Designing a nanobody against a DUF1844 domain

The target, a DUF1844 domain-containing protein from the PVC group of bacteria: MPEASFSFFVTTLAMQATIALGDVPEPQTNKSQENLPQAKFIVDTLGMLQEKTKGNLTQEEAALIEGVLYELRMSYVQKTGGKK

The starting nanobody: QVQLVESGGGSVQAGGSLRLSCAASGTTDNIYAIGWFRQAPGKEREGVAALHFKGGSTYYADSVKGRFTVSLDNAKNTVYLQMNSLKPEDTALYYCAALTLDLEGGRVKKAKFYWGQGTQVTVSA

The predicted pose of the binder on its target:
Amino acid sequence: MPEASFSFFVTTLAMQATIALGDVPEPQTNKSQENLPQAKFIVDTLGMLQEKTKGNLTQEEAALIEGVLYELRMSYVQKTGGKK
Amino acid sequence: QVQLVESGGGSVQAGGSLRLSCAASGTTDNIYAIGWFRQAPGKEREGVAALHFKGGSTYYADSVKGRFTVSLDNAKNTVYLQMNSLKPEDTALYYCAALTLDLEGGRVKKAKFYWGQGTQVTVSA
């Protein structure tokens, strides 16, 4: 499953970032909040992966990581009030 | 705009089986992947399994490999998680999540994430 390994890793990590961004429903008694430092760490990790894999991805793999990074970075900026 | 509804949770004894469903509705044409995540009491949410809609490629966390199987009913836009040989440590609230990608000329125009509300799985010793 070579294609699935990179794509699933990126997809899974990106979805974990949405958890850290607080974009996920919680059980009604759970008051877990945003963890913006963790979200930034995950997003920066994805950015590092994109850079380290530059030139070695299939077209679909490159499109995937580019797209999720764009969306996650936009959400992070929104959560920080546009300061960063 | 995608809505995800999980179902199939319940209580079983260790060694038992359950099948979870993640039904996707709304604008489902550009779903790229659906993944299953779980959160046990007092623990962080973790990835369990995922499926790409194109090609049907699957992924599993090491803790569930060989016991869980993810599959797709494309006609119903429903992803199943078959959970066999269940252990007490599999007890958790199980969520599905979807990633959609809008492509234009091979480039991503828009990526969005959607989450369901969860279904409880309880495995007693």

The site is largely helical. One target stretch presents Phe8, Thr11, Met15, Thr18 and Ile19, and another presents Glu60, Leu64, Gly67, Val68 and Glu71. Every structure and binding outcome here comes from computation, not experiment. Numbering is sequential along each chain, without an antibody scheme. Mutations are always in the binder, and each trial is compared with the incumbent, the best design so far.

1. Q: The binder's CDR2 Tyr59 rests on target Phe8, and CDR3 Ala98 grazes target Met15. What does Y59F+A98V do? A: The pair is predicted to be harmful. Both contacts survive, but binder Trp115 loses its hydrogen bond to target Thr18, and binder Phe113 leaves target Glu71. The larger valine may nudge CDR3, though the missing hydroxyl could also matter.

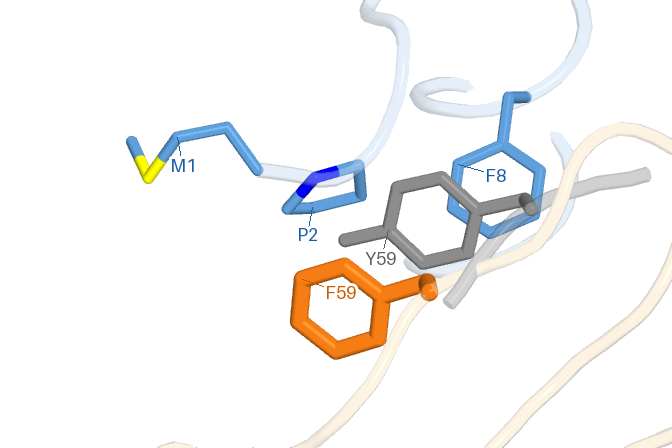
Y59F with target Met1, Pro2 and Phe8, showing the old side chain in gray, the new in orange and the target in blue. Dashes in these pictures mark polar contacts in a single prediction; the text follows the consensus of the predictions, so the two can differ.

2. Q: CDR1 Tyr32 lies against target Glu60 and Leu64, and CDR2 His52 against target Ser7 and Phe8. How does Y32M+H52F fare? A: Weaker binding is predicted. Met32 keeps only Glu60, while Phe52 trades Phe8 for Leu64. Both replacements give up polar groups, which may suit this partly polar surface poorly.

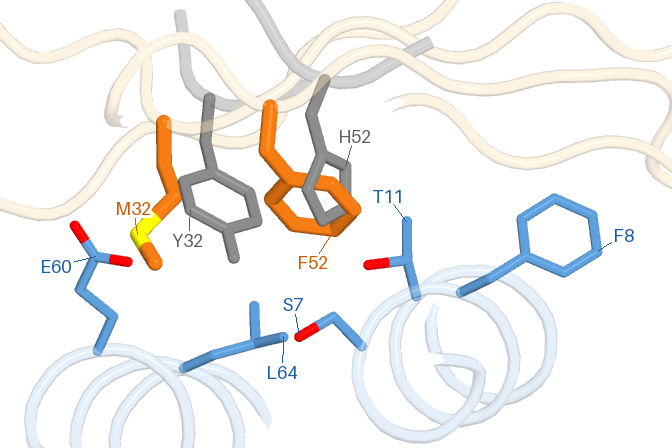
Y32M+H52F with target Ser7, Phe8, Glu60 and Leu64.

3. Q: Tyr59 touches target Phe8, and CDR3 Leu99 touches target Thr11 and Val68. What about Y59H+L99I? A: This is predicted to be helpful and becomes the incumbent. His59 keeps Phe8, while Ile99 holds Thr11 and exchanges Val68 for Met15. Isoleucine branches nearer the backbone and may fit this hydrophobic patch better, but either mutation could be responsible.

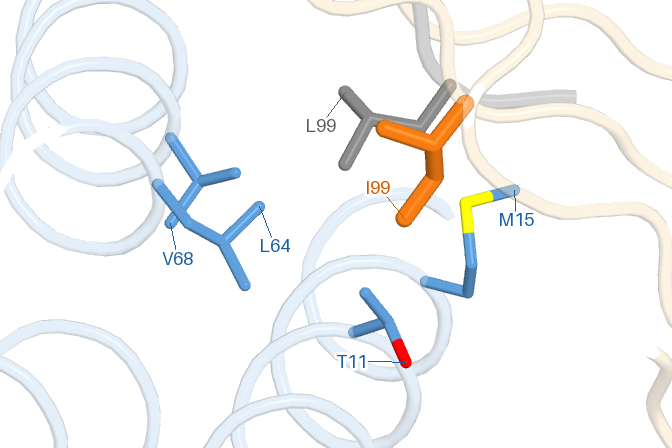
L99I with target Thr11, Met15, Leu64 and Val68.

4. Q: His59 sits on target Phe8, while CDR3 Phe113 spans target Ala14, Met15, Thr18, Val68, Glu71 and Leu72. What follows from H59K+F113L? A: The design is predicted to bind much more weakly. Lys59 keeps Phe8 and adds target Ser5, but Leu113 loses Val68, Glu71 and Leu72. Leucine is probably too small to bridge the two helical stretches.

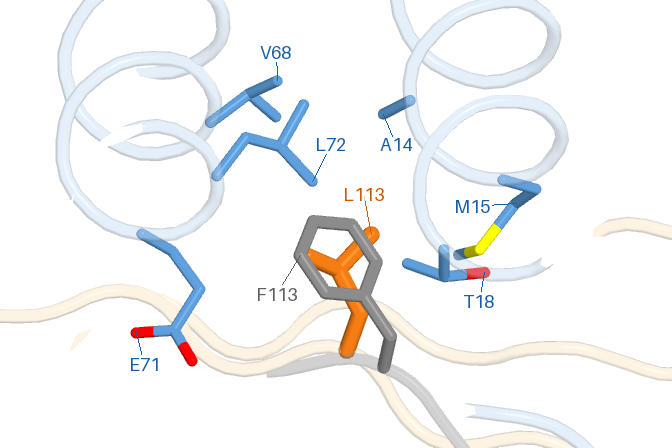
F113L with target Met15, Thr18, Val68, Glu71 and Leu72.

5. Q: CDR3 Leu103 only brushes target Ala63. Does L103R matter? A: It is predicted to be harmless, without a gain, so the incumbent stays. Arg103 skims target Glu60 but forms no salt bridge, suggesting a peripheral position that tolerates charge.

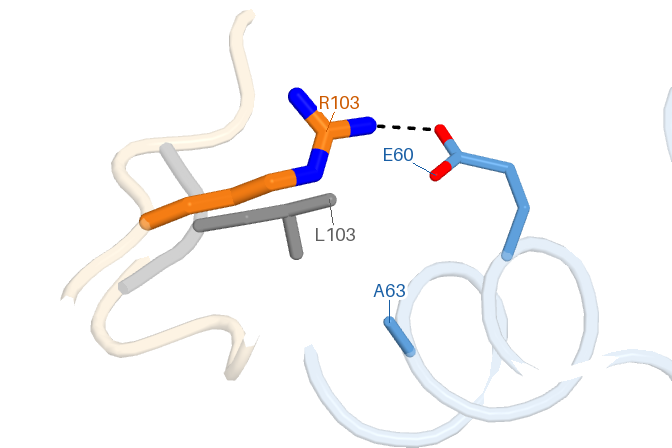
L103R with target Glu60 and Ala63.

6. Q: CDR3 Gly105 grazes target Gln59, and Phe113 reaches across both helical stretches. How does G105Q+F113P compare? A: The prediction is far weaker binding. Gln105 finds no lasting partner, and Pro113 retains only target Met15 and Thr18. Losing the aromatic bridge is again a likely cause, although replacing glycine may also strain the loop.

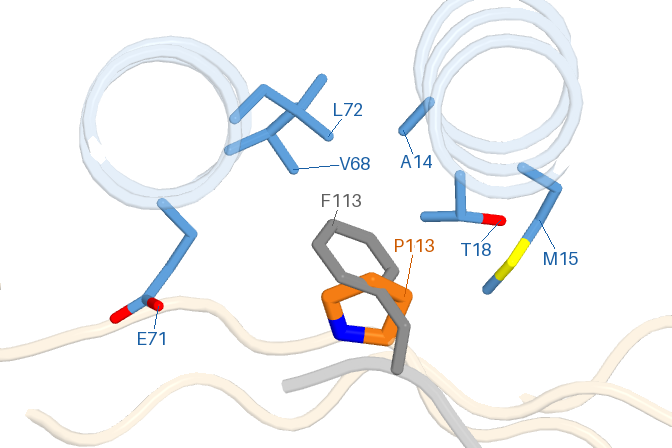
F113P with target Met15, Thr18, Val68, Glu71 and Leu72.

7. Q: In CDR3, Arg107 has no lasting target contact, and Ala111 lies against target Gly67 and Val68. What happens with R107Y+A111R? A: The pair is predicted to be very harmful, and no reliable bound arrangement emerges. Glycine lets a partner come close to its helix, so arginine may lack room where alanine fits, though there are no new contacts to check.

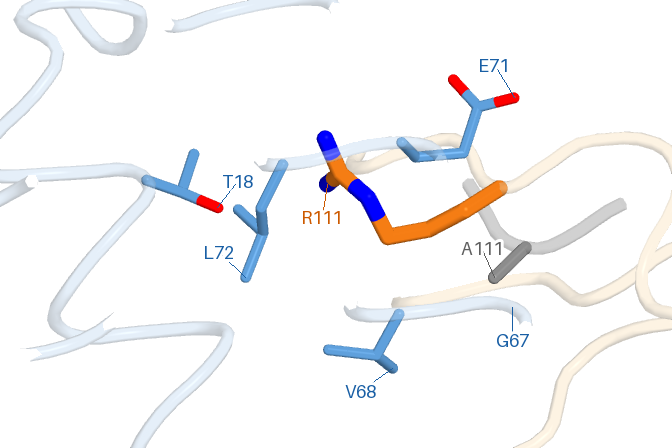
A111R with target Gly67, Val68 and Glu71.

8. Q: Ala98 lightly touches target Met15, and CDR3 Leu101 meets target Leu64. What is the effect of A98S+L101F? A: Predicted binding weakens. Ser98 and Phe101 keep the same partners, but binder Tyr32 loses a hydrogen bond to target Glu60. The bulkier ring may disturb its neighbours, or position 98 may prefer alanine.

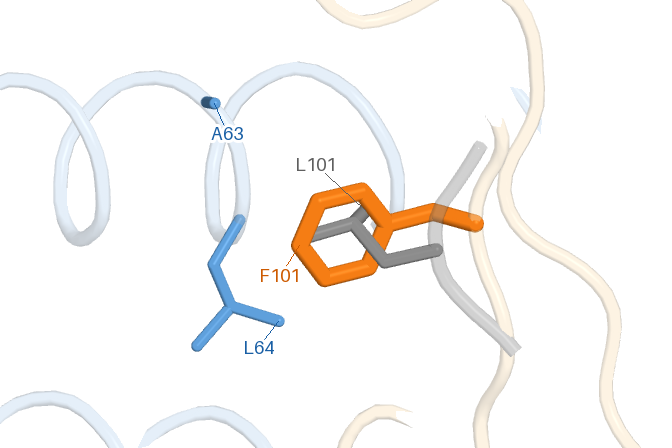
L101F with target Ala63 and Leu64.

9. Q: Tyr32 now hydrogen-bonds to target Ser7 and Glu60 and leans on Thr11 and Leu64, while Arg107 holds nothing steadily. Where does Y32S+R107S lead? A: It is predicted to be harmful. Ser32 merely brushes Leu64, and Ser107 stays unengaged. Serine keeps a hydroxyl but probably lacks the reach and surface of a ring.

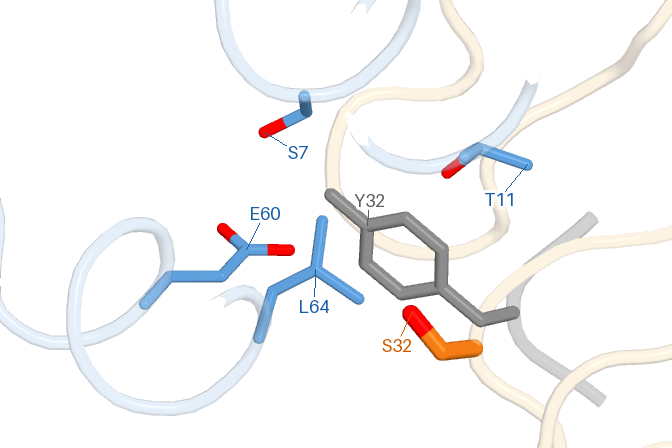
Y32S with target Ser7, Thr11, Glu60 and Leu64.

10. Q: CDR3 Lys110 has no steady partner on the target. What does K110S change? A: Predicted binding is essentially unchanged, and the incumbent stands. Ser110 is also unengaged, while binder Lys112 forms a salt bridge with target Glu71. The charge at 110 seems dispensable.

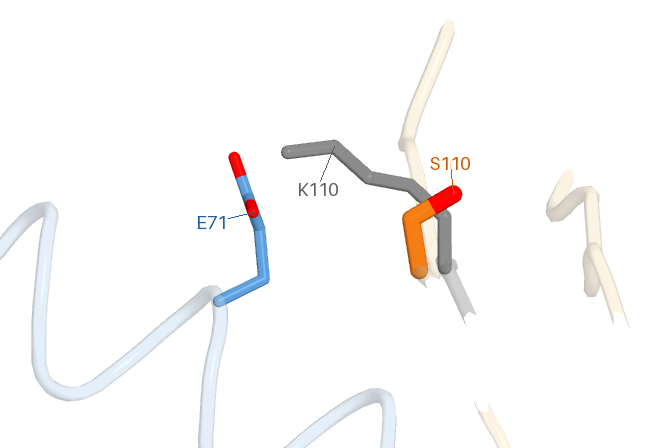
K110S with target Glu71.

11. Q: CDR1 Ala33 makes no lasting target contact. What comes of A33I? A: The design is predicted to bind more tightly and takes over as incumbent. Ile33 reaches target Thr11, and binder Ile99 gains target Leu64. Binder Tyr32 leaves Ser7 and Thr11, and its hydrogen bond moves to the backbone of Glu60. The larger hydrophobic side chain probably fills space that alanine leaves empty.

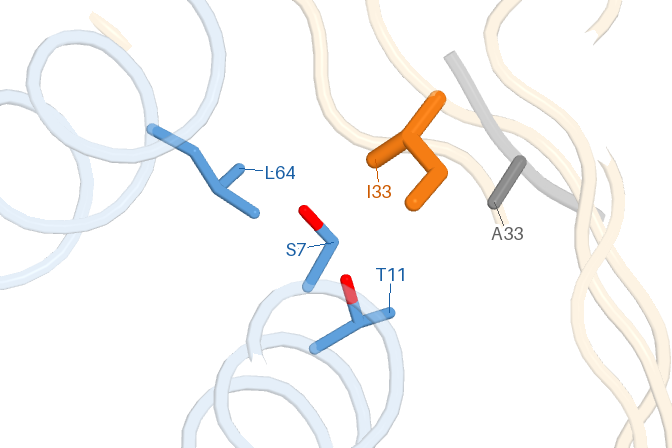
A33I with target Ser7, Thr11 and Leu64.

12. Q: Ile33 rests on target Thr11, and Ala98 grazes target Met15. How does I33A+A98P turn out? A: A large loss of binding is predicted. Neither new residue holds the target, and binder Ile99 loses target Leu64 and Val68. The drop exceeds the previous gain, suggesting that proline adds damage, perhaps by distorting the base of CDR3.

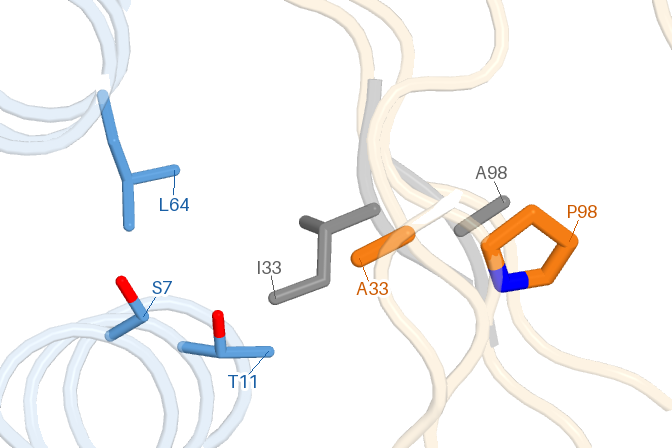
I33A+A98P with target Ser7, Thr11 and Leu64.

13. Q: Tyr32 contacts target Glu60 and Leu64 and hydrogen-bonds to the Glu60 backbone, while CDR3 Arg107's neighbourhood includes Lys109, which has no steady target contact. What about Y32H+K109R? A: The pair is predicted to be helpful, giving a new incumbent. His32 keeps both partners without the hydrogen bond, Arg109 stays unengaged, and binder Asp62 gains target Met1. A compact polar ring may suffice here, but the contacts do not clearly explain the gain.

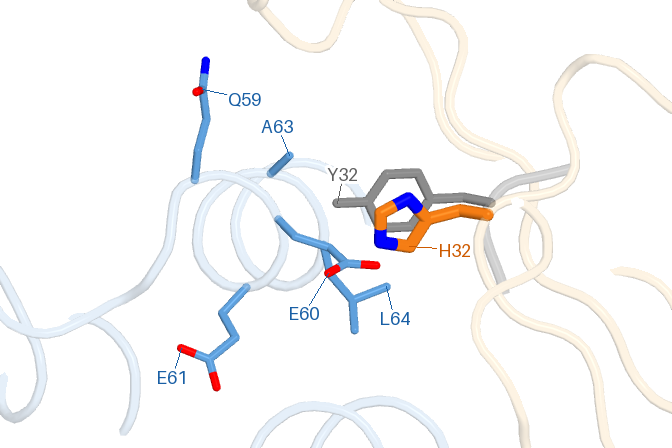
Y32H with target Glu60, Ala63 and Leu64.

14. Q: CDR2 Phe53 has no stable target contact, and Lys110 now forms a salt bridge with target Glu71. What does F53W+K110S bring? A: It is predicted to be neutral and is not kept. Trp53 stays unengaged and Ser110 only skims Glu71, but binder Lys112 takes up the salt bridge, which plausibly compensates.

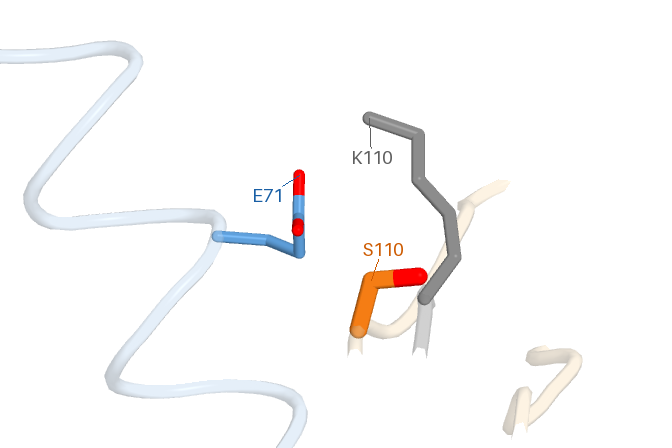
K110S with target Glu71.

15. Q: Ile99 now touches target Thr11, Met15, Leu64 and Val68, and Lys110 pairs with target Glu71. How does I99L+K110R perform? A: Much weaker binding is predicted. Leu99 loses Met15, Arg110 only brushes Glu71, and binder His59 loses a hydrogen bond to target Ser5. Since position 110 tolerates serine, the branching at 99 is the likelier cause, though arginine is not tested alone.

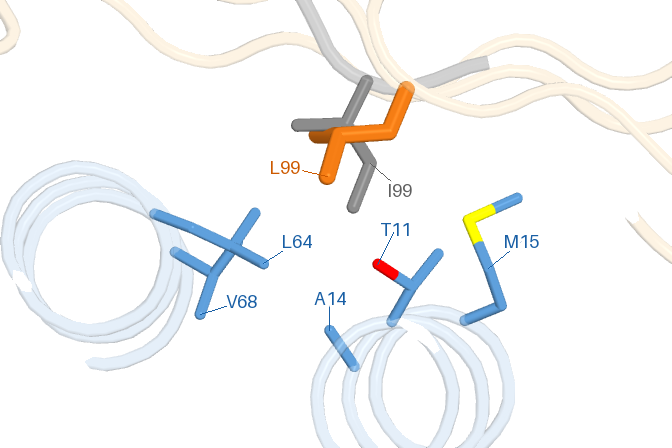
I99L with target Thr11, Met15, Leu64 and Val68.

16. Q: His52 hydrogen-bonds to target Ser7, and Ala111 sits against target Gly67. What results from H52Y+A111D? A: This is predicted to be severely harmful, with no dependable model of the complex. Aspartate may be crowded against Gly67 and repelled by nearby Glu71, while tyrosine may not fit beside Ser7. Their effects cannot be separated.

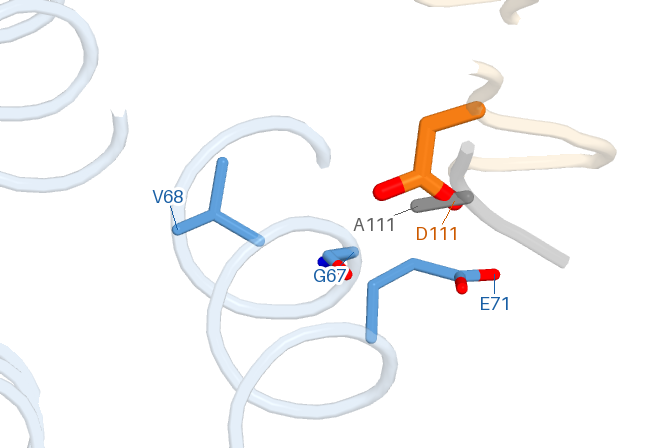
A111D with target Gly67, Val68 and Glu71.

The best design comes from trial 13 and carries Y32H+A33I+Y59H+L99I+K109R. It is predicted to bind far more tightly than the start, with a confidently modelled interface.

Its sequence: QVQLVESGGGSVQAGGSLRLSCAASGTTDNIHIIGWFRQAPGKEREGVAALHFKGGSTHYADSVKGRFTVSLDNAKNTVYLQMNSLKPEDTALYYCAAITLDLEGGRVRKAKFYWGQGTQVTVSA

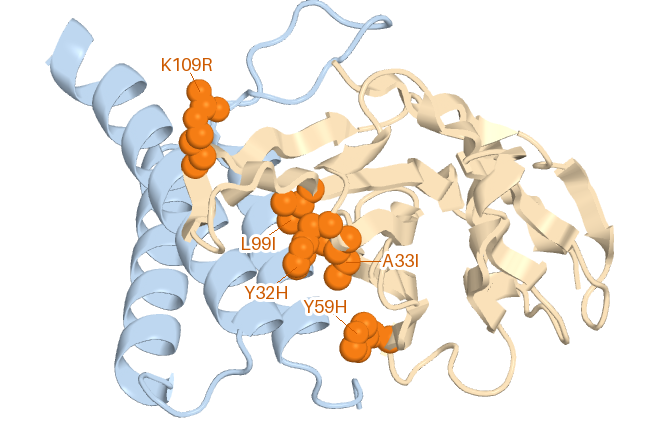
The final complex, with the target in pale blue, the binder in pale orange and side chains that differ from the start as orange spheres.

What does this target want? The predictions favor a hydrophobic centre on the binder: Phe113 bridging target Met15 and Thr18 to Val68 and Leu72, Ile99 between the same helical stretches, and Ile33 on target Thr11. The binder's framework Phe37 and Trp115, never varied, also cover Met15.

Around that centre, the predictions favor polar rings: binder His32 on target Glu60 and Leu64, His52 at Ser7, and His59 at Ser5 and Phe8. A binder lysine at 110 or 112 can pair with target Glu71, and position 103 has some freedom.

They argue against shrinking binder position 113, putting larger or charged side chains at 111 opposite target Gly67, dropping the ring at 32, or replacing Ala98. These cautions all come from paired mutations, so they are less certain than the predicted benefit of Ile33, which is tested alone.